# Side-chain edits to a minibinder for a diphthamide synthase domain-containing protein

The surface that the binder covers is made largely of loops, bordered by short stretches of helix and strand, and it mixes acidic, aromatic and small polar residues. It belongs to a diphthamide synthase domain-containing protein from Bacillales. No binding has been measured, and every structure and outcome here is a computed prediction.

Target sequence: MDRKKTKVAISWSGGKDGCLALYRTLKNEKEVVCLVSMVSEKYERNHAHGLRLEIVKQQAKALDIPLVMVNSGDDYEQALIQELMKLNEEKGVEEIVFGSLYAEEDRKWNEEVATKAGLKPSFPVWISEGESSQLLKEFITLGFSAVICRASAKVFDPSWASKMLDWEFYKDIHHIKGCCVMGEAGEYHTFVLDGPIFSQKIHLVKSGVVLNSGLWSLDIEDCQLLEKKGEMD

Starting minibinder, 82 residues: MNKLLLELMMDRLKEQFGGNGNPGFIKEFKELLRNFDPSLFEEQLKVLEERAKRHKLSDEQIEEYKEFFRDFQFMYAASMMK

The predicted pose of the binder on its target:
């Protein structure tokens, strides 16, 4: 009995929330047609995490999933809507997946965008605020490897940019006053290097920490994709 | 509104424009940022331009503030898509 899988696009910034959303979407037997990343071609970076476009391209390659980069131009919302309409018309995409966690205002905006584009919105990682620690624990337990690429200087000292999201991070982030441990309010952003859905892992070749407009940023300038396969049993 | 994003952009505004000596306009621009509504971006951009002209900012200065306002729009929208 042949059933057509629902074709979906994943809203993509390169961080842990989108990766969890992607993971759960694949487990739900949906066909992931592409990742959609909003970018600034002028600054050659994506908007959410400030990652260089080539670095996001390498991440998509490591996942073996097509990447669609959308230049925001003069109007971010309109550019996103137009691309999602195009994916529906040309690729049969029926659903847009967002990595939103618990911010109701974000969910409302994303639902409106999806509706205007004629797509079903979904939020596979949606939680209550009190569930943030459990979700972070799940991310680590699943074996994802990620690095902090942006950290608010209002909240963090510079040593936090480039930290790995390991069990030491899990412990330490709970001691930061007023901070969501998943960074939902923008306290920090991540870049995922490896995990169960990756066919290759990402090795950072050249990077450095800079202060840019109140953010400690790990500027990743170059990376290399490494094979993950070893003995088959 | 994301308070950390607004605080970030207020610090950036001070860094980029704080030495330029038009405190009346800067006060009005801060108010525009605090009342940002993404559904009204084009209208708010026109308000920015009108206020800048009343404060006698040059065309070059006006474009600098418009670019800052556009960057804020992009950061704001991106914060909602996490």
């Amino acid at each position: 009995m042949d059933r057509k899988k629902t074709k979906v696009a994943i809203s993509w910034s390169g961080g842990k929330d989108g990766c969890l959303a992607l993971y759960r979407t694949l487990k739900n037997e949906k066909e992931v047609v592409c990742l959609v990343s909003m970018v600034s071609e002028k600054y050659e970076r994506n908007h959410a995490h400030g990652l260089r476009l080539e670095i996001v391209k390498q991440q998509a390659k490591a996942l073996d999933i097509p990447l669609v980069m959308v230049n925001s131009g003069d109007d971010y919302e309109q550019a996103l809507i137009q691309e999602l309409m195009k994916l529906n018309e040309e690729k049969g995409v029926e659903e847009i997946v967002f990595g939103s966690l618990y911010a109701e205002e974000d969910r409302k905006w994303n639902e409106e965008v999806a509706t205007k584009a004629g797509l079903k919105p979904s939020f596979p990682v949606w939680i209550s605020e009190g569930e943030s620690s459990q979700l972070l624990k799940e991310f680590i337990t699943l074996g994802f490897s990620a690095v902090i690429c942006r950290a608010s200087a209002k909240v963090f000292d510079p040593s936090w940019a480039s930290k790995m999201l390991d069990w030491e991070f899990y412990k330490d982030i709970h001691h930061i006053k007023g901070c969501c441990v998943m960074g939902e309010a923008g306290e920090y952003h991540t870049f995922v290097l490896d995990g169960p859905i990756f066919s290759q892992k990402i090795h950072l070749v050249k990077s450095g920490v800079v202060l840019n407009s109140g953010l400690w940023s790990l500027d990743i300038e170059d990376c290399q994709l490494l094979e993950k396969k070893g003995e088959m049993d | 509104m994301n308070k950390l994003l607004l605080e970030l952009m207020m610090d950036r505004l001070k860094e980029q424009f704080g030495g330029n000596g038009n405190p009346g306009f800067i006060k009005e621009f801060k108010e525009l940022l605090r009342n940002f509504d993404p559904s009204l971006f084009e209208e708010q951009l026109k308000v920015l331009e009108e206020r800048a002209k009343r404060h006698k900012l040059s065309d070059e200065q006006i474009e600098e503030y418009k670019e800052f306002f556009r960057d804020f729009q992009f950061m704001y929208a991106a914060s909602m898509m996490k």

Each mutant is made from the best design so far and compared with it. Edits always refer to the binder.

## Leu8→Met + Ala78→Leu

The predicted verdict on Leu8→Met + Ala78→Leu is detrimental. The edits put a more flexible side chain in the first helix and a larger one in the fourth. Neither this mutant nor the starting design has a reliable placement on the target, so contacts cannot explain the result.

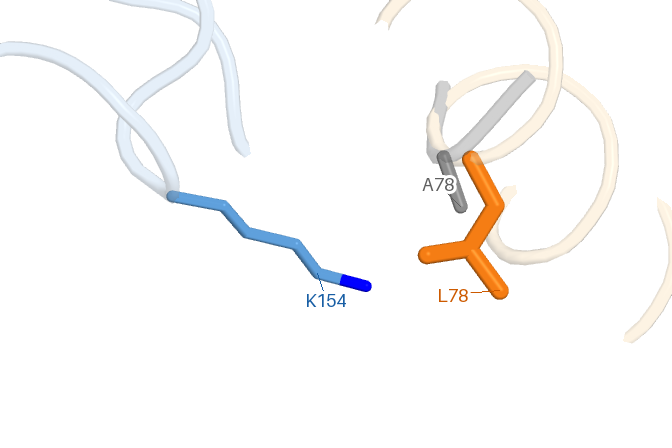
Ala78→Leu near target Lys154, with the old binder laid onto the new pose, the old side chain gray, the new one orange and target residues blue. Here and below, any dashes link polar atoms that lie close in one sampled model; a bond that most other predictions lack is treated as absent in the text.

## Asn2→Leu + Phe74→Tyr + Lys82→Arg

Consider Asn2→Leu + Phe74→Tyr + Lys82→Arg, which is expected to worsen binding. It makes one terminal loop more hydrophobic, keeps the other's positive charge and adds a hydroxyl to a fourth-helix ring. The binder's position remains uncertain.

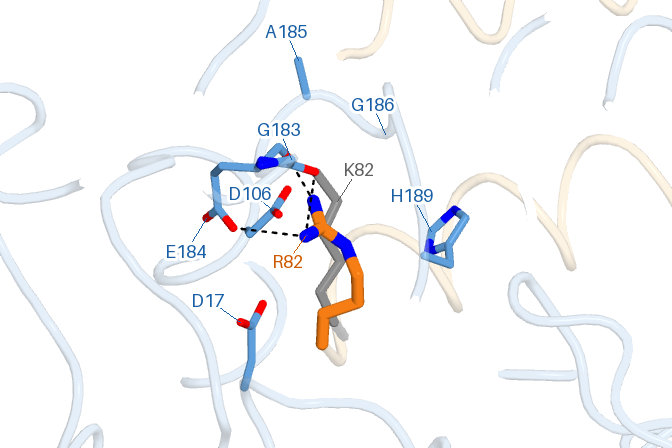
Lys82→Arg with target Asp17, Asp106 and Glu184.

## Glu67→Asp + Ala77→Gly

Under Glu67→Asp + Ala77→Gly, the predicted interaction is disfavoured. Both edits shorten fourth-helix side chains, and no dependable binding mode emerges.

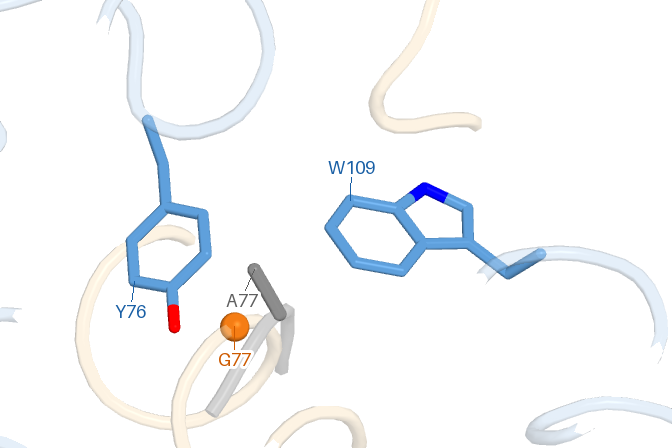
Ala77→Gly with target Tyr76 and Trp109.

## Asn2→Gln + Gln73→Phe + Lys82→Phe

The Asn2→Gln + Gln73→Phe + Lys82→Phe mutant is predicted to engage the target less strongly than the best design so far. It lengthens an amide and adds aromatic rings in the fourth helix and at the C-terminus, without settling into a credible complex.

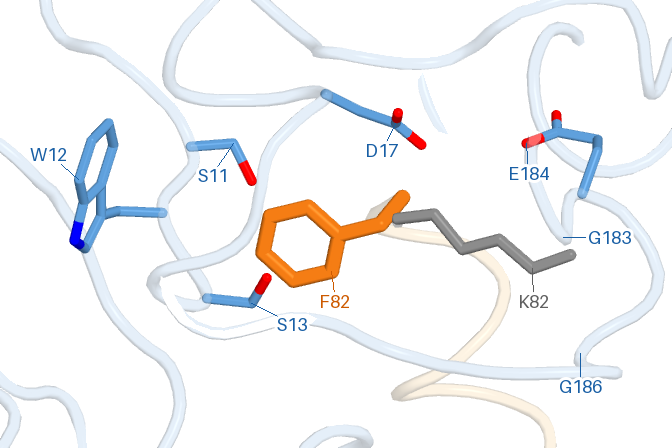
Lys82→Phe with target Trp12, Asp17 and Glu184.

## Leu4→Phe

Modelled with the target, Leu4→Phe seems no different as a binder. The larger hydrophobic group in the first helix leaves the placement unresolved, and the edit is not kept.

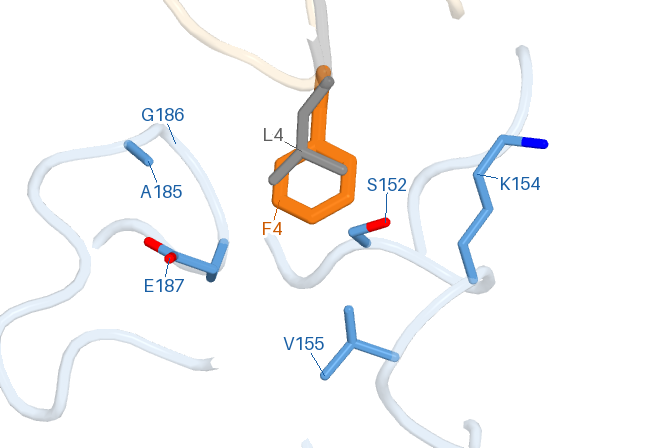
Leu4→Phe with target Lys154, Val155 and Glu187.

## Ala77→Gly

For Ala77→Gly alone, the computed effect is detrimental. Glycine generally destabilises helices, which may matter here, but there are no trustworthy contacts to interpret.

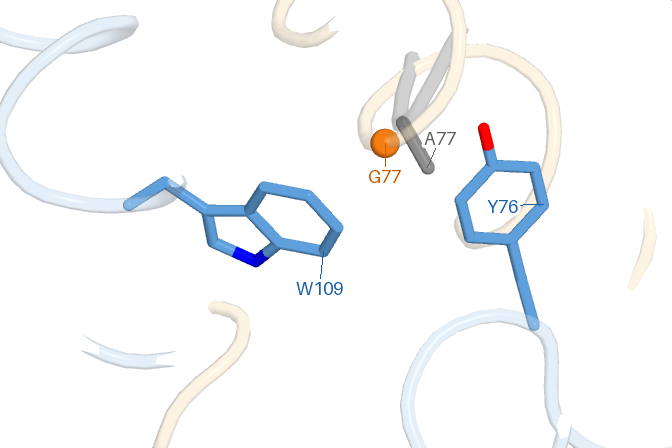
Ala77→Gly beside target Tyr76 and Trp109.

## Asn2→His + Glu67→Ile + Ala78→Leu

Asn2→His + Glu67→Ile + Ala78→Leu tends to worsen predicted binding. A ring near the N-terminus and a more hydrophobic fourth helix yield no reliable placement, and the starting design stays the best so far.

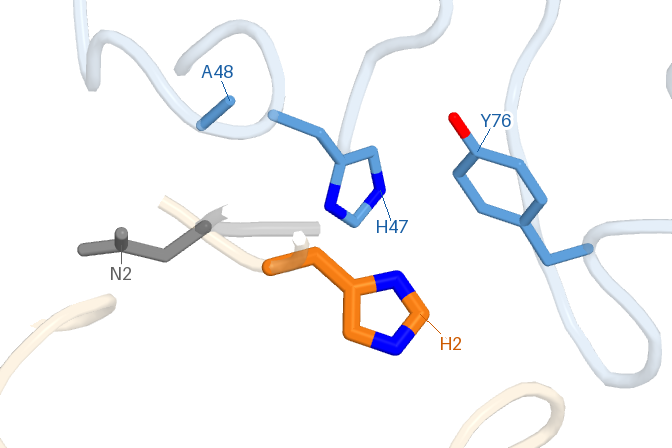
Asn2→His near target His47, Ala48 and Tyr76, with the old binder laid onto the new pose.

## Pro38→Leu + Asp71→Glu + Tyr76→Arg

With Pro38→Leu + Asp71→Glu + Tyr76→Arg, the predicted interaction is strongly favoured, and all three edits are carried forward. The binder now has a well-defined position. Leu38, in a loop, rests against target Trp109. In the fourth helix, Arg76 forms salt bridges with target Glu105 and Asp106, while Glu71 only grazes target Tyr43. A hydrophobic group for the indole and a cation for the acidic pair both make chemical sense, although no edit can be credited alone.

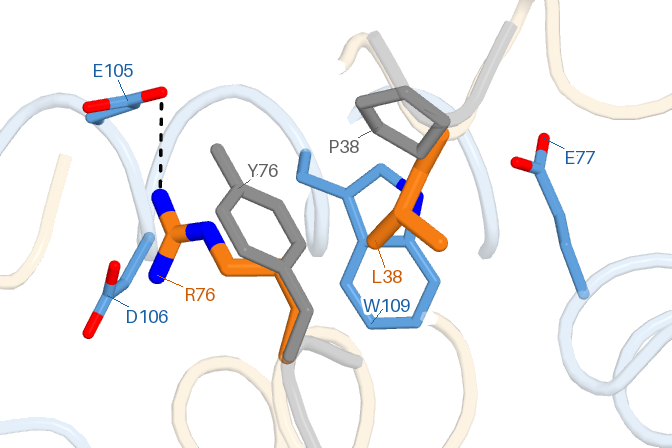
Tyr76→Arg and Pro38→Leu with target Glu77, Glu105, Asp106 and Trp109.

## Ala77→Met

The Ala77→Met mutant is expected to bind far less strongly than the best design so far. Methionine touches target Tyr76 and Trp109, as alanine does, but binder Gln73 loses its hydrogen bonds to the backbone of target Asp74 and Tyr76. The longer side chain may crowd the aromatic pair and displace the helix.

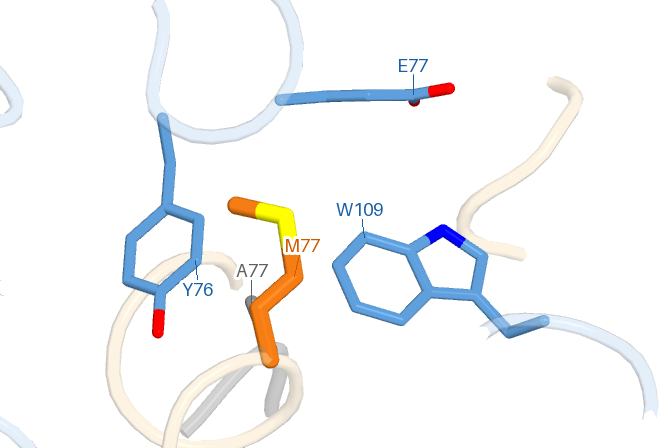
Ala77→Met with target Tyr76, Glu77 and Trp109.

## Glu42→Gln

In the model, Glu42→Gln appears to be a stronger binder, and it becomes the best design so far. Glu42, in the third helix, lies close to the like charge of target Asp75, whereas glutamine hydrogen-bonds to that residue. The gain probably comes from replacing a repulsion with a donor of similar size.

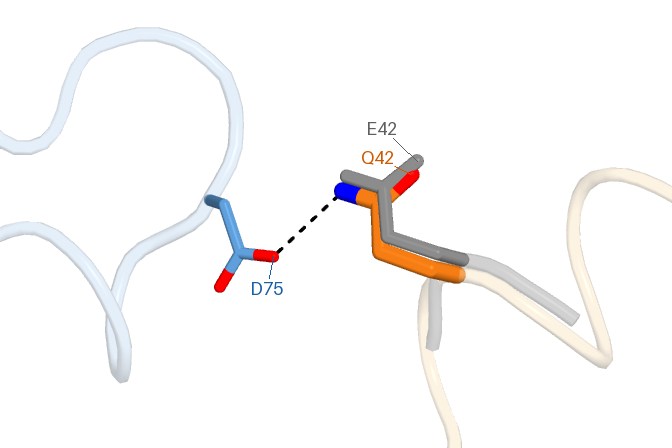
Glu42→Gln with target Asp75.

## Arg12→Gln + Leu38→Arg + Phe74→His

The prediction for Arg12→Gln + Leu38→Arg + Phe74→His is severely detrimental. Gln12 still touches target Ser213 but lacks arginine's hydrogen bond to its backbone. Arg38 stays against target Trp109 and gains salt bridges to Glu77 and Glu112, while approaching the target's positive Lys116. His74 keeps phenylalanine's neighbours and adds hydrogen bonds to target Ser72 and Gly73. Elsewhere, binder Arg76 loses its bridge to target Asp106. The new polar bonds may not repay the loss of hydrophobic character, but the edits cannot be separated.

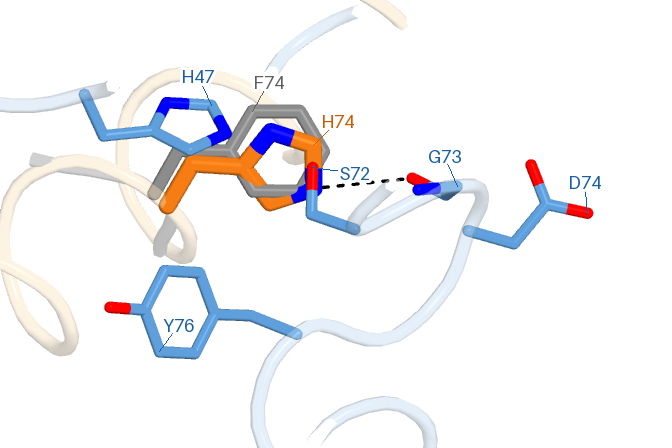
Phe74→His with target His47, Ser72, Gly73 and Tyr76.

## Ala77→Gly + Ala78→Asn

Consider Ala77→Gly + Ala78→Asn, which improves predicted binding and is carried forward. Ala77's side-chain contact with target Tyr76 gives way to a hydrogen bond from the glycine backbone. Position 78 leaves target His47 and Ala48, and asparagine lies against the same tyrosine, bonding through both backbone and side chain. Binder Leu38 also reaches that ring, Ser39 bonds to target Glu77, and Gln42 switches from target Asp75 to the backbone of Asp74.

Glycine is unfavourable in the starting design, so its apparent suitability here may depend on Asn78 or on the established binding position.

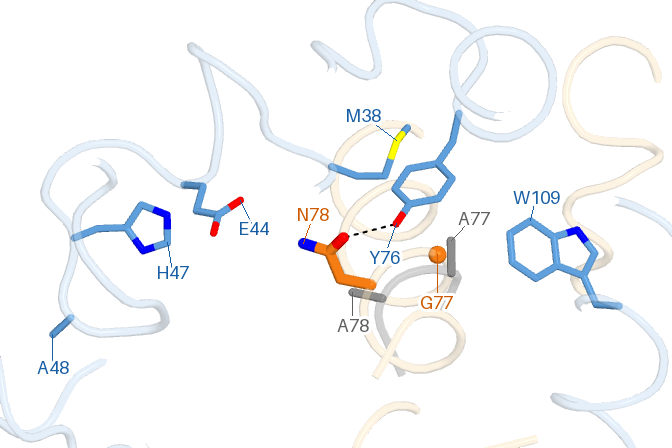
Ala78→Asn and Ala77→Gly with target His47, Ala48, Tyr76 and Trp109.

## Leu8→Arg + Glu67→Asp

Under Leu8→Arg + Glu67→Asp, the computed interaction is essentially unaffected, and neither edit is kept. Arg8 preserves leucine's contacts with target Gly214 and Leu215 and adds a hydrogen bond to the backbone of Ser213, which binder Arg12 no longer touches. Asp67 retains the salt bridge to target Lys42 and the hydrogen bond to Tyr43, suggesting that either acid can serve.

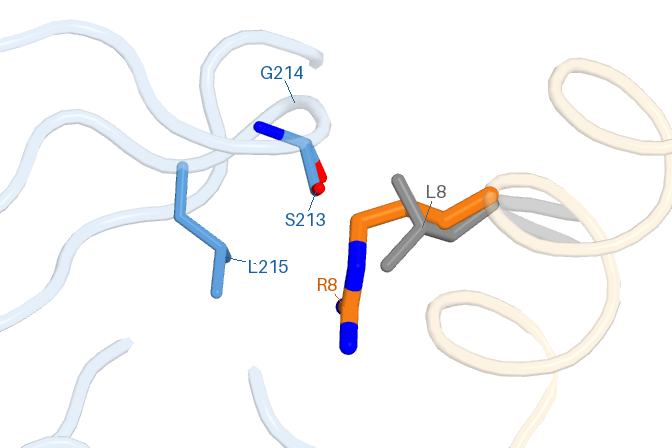
Leu8→Arg with target Ser213, Gly214 and Leu215.

## Asp37→Asn + Met75→Glu

The Asp37→Asn + Met75→Glu mutant is predicted to bind about as strongly as the best design so far, and is set aside. Loop position 37 has no persistent partner in either form, and Glu75 merely brushes target Arg150, where methionine has no stable contact. Both seem peripheral. Binder Lys82 loses its salt bridge to target Asp17 without an evident net cost.

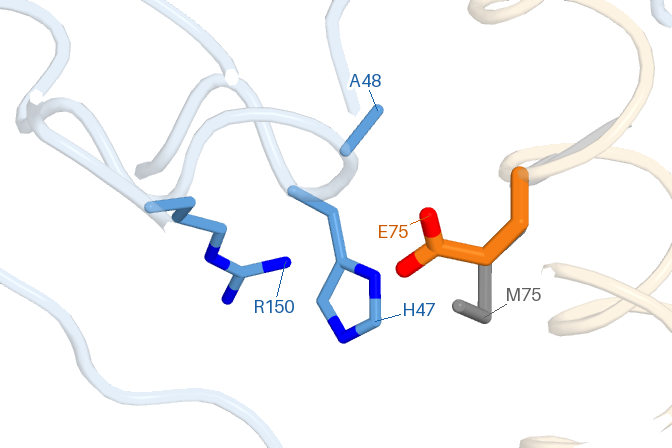
Met75→Glu with target His47, Ala48 and Arg150.

## Glu7→Pro + Glu71→Lys

As modelled, Glu7→Pro + Glu71→Lys is seemingly a much weaker binder. Pro7 still touches target Lys154, but it removes an acid beside that cation and may distort the first helix. Lys71 leaves target Tyr43 to hydrogen-bond with Asn212 and Ser213. The binder shifts, and its Met1, Asn2 and Glu67 lose hydrogen bonds to target Glu105, Ala185 and Tyr43, respectively. Either edit could be responsible.

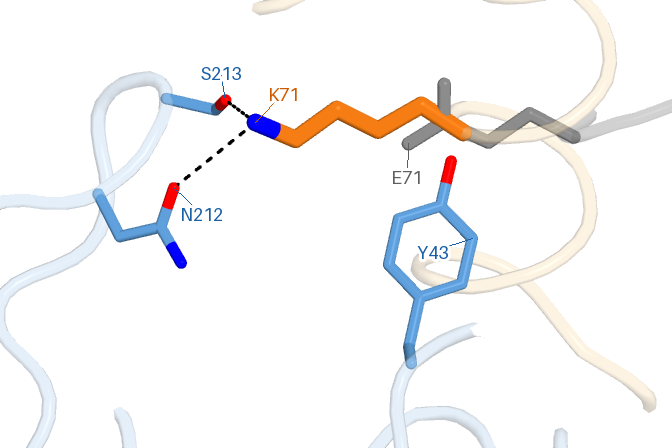
Glu71→Lys with target Tyr43, Asn212 and Ser213.

## Leu4→His + Phe41→Leu + Glu71→Asp

The computed verdict on Leu4→His + Phe41→Leu + Glu71→Asp is strongly detrimental. His4 keeps contact with target Glu187 but trades hydrophobic Val155 for Ser152. Position 41, in the third helix, skims target Asp74 before and after. Asp71 hydrogen-bonds to target Tyr43 instead of lying against it. The binder again shifts, and Asn2 and Glu67 again lose their hydrogen bonds. Weaker nonpolar packing or the shorter acid may contribute, but neither is isolated.

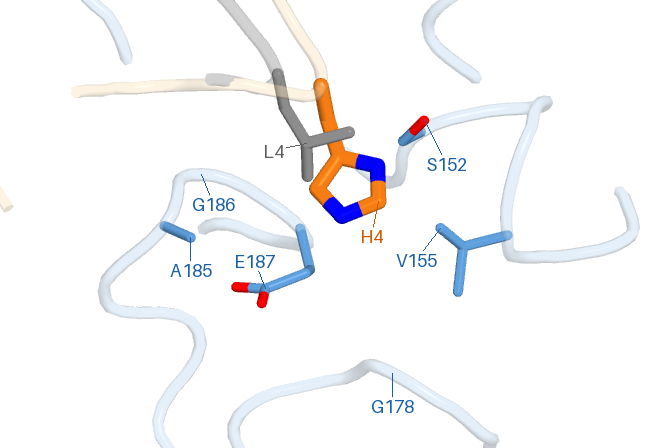
Leu4→His with target Ser152, Val155 and Glu187.

## The overall best design

The best design carries Pro38→Leu + Glu42→Gln + Asp71→Glu + Tyr76→Arg + Ala77→Gly + Ala78→Asn. It is predicted to bind far better than the starting design, and its interface is modelled with confidence.

Final sequence: MNKLLLELMMDRLKEQFGGNGNPGFIKEFKELLRNFDLSLFQEQLKVLEERAKRHKLSDEQIEEYKEFFREFQFMRGNSMMK

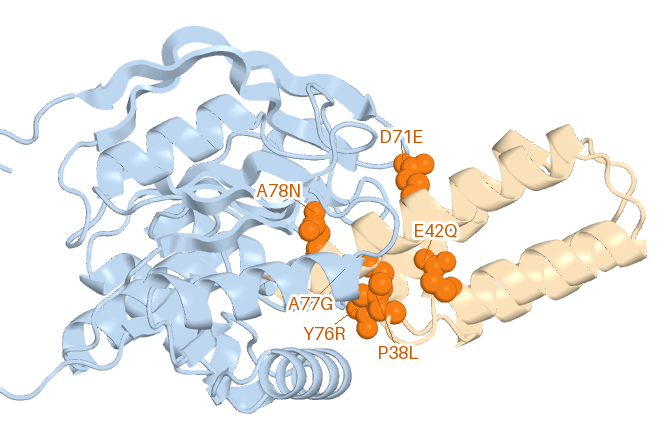
The final complex, with the target pale blue, the binder pale orange and side chains that differ from the start as orange spheres.

## What the target wants from a binder

The predictions favour an interface centred on target Tyr76 and Trp109. The binder surrounds these rings with hydrophobic Leu38, Phe74, Met80 and Met81, and hydrogen-bonds to the tyrosine through Gln73, Gly77 and Asn78. Position 77 appears to need a small residue, with glycine supported only alongside Asn78.

Around this centre, the models favour complementary charges: binder Arg76 for target Glu105 and Asp106, Lys82 for Asp17 and Glu184, an acid at 67 for Lys42, and Asp11 for Lys154. Position 42 prefers a neutral amide near target Asp75. In the first helix, Leu4 covers target Val155, while position 8 appears to accept leucine or arginine against Leu215.

The clearest features to avoid are methionine's bulk at 77 and a negative charge at 42. Proline at 7, polar replacements at 4, 38 and 74, and changes to Arg12 or Glu71 also look risky, although that evidence comes only from combined edits.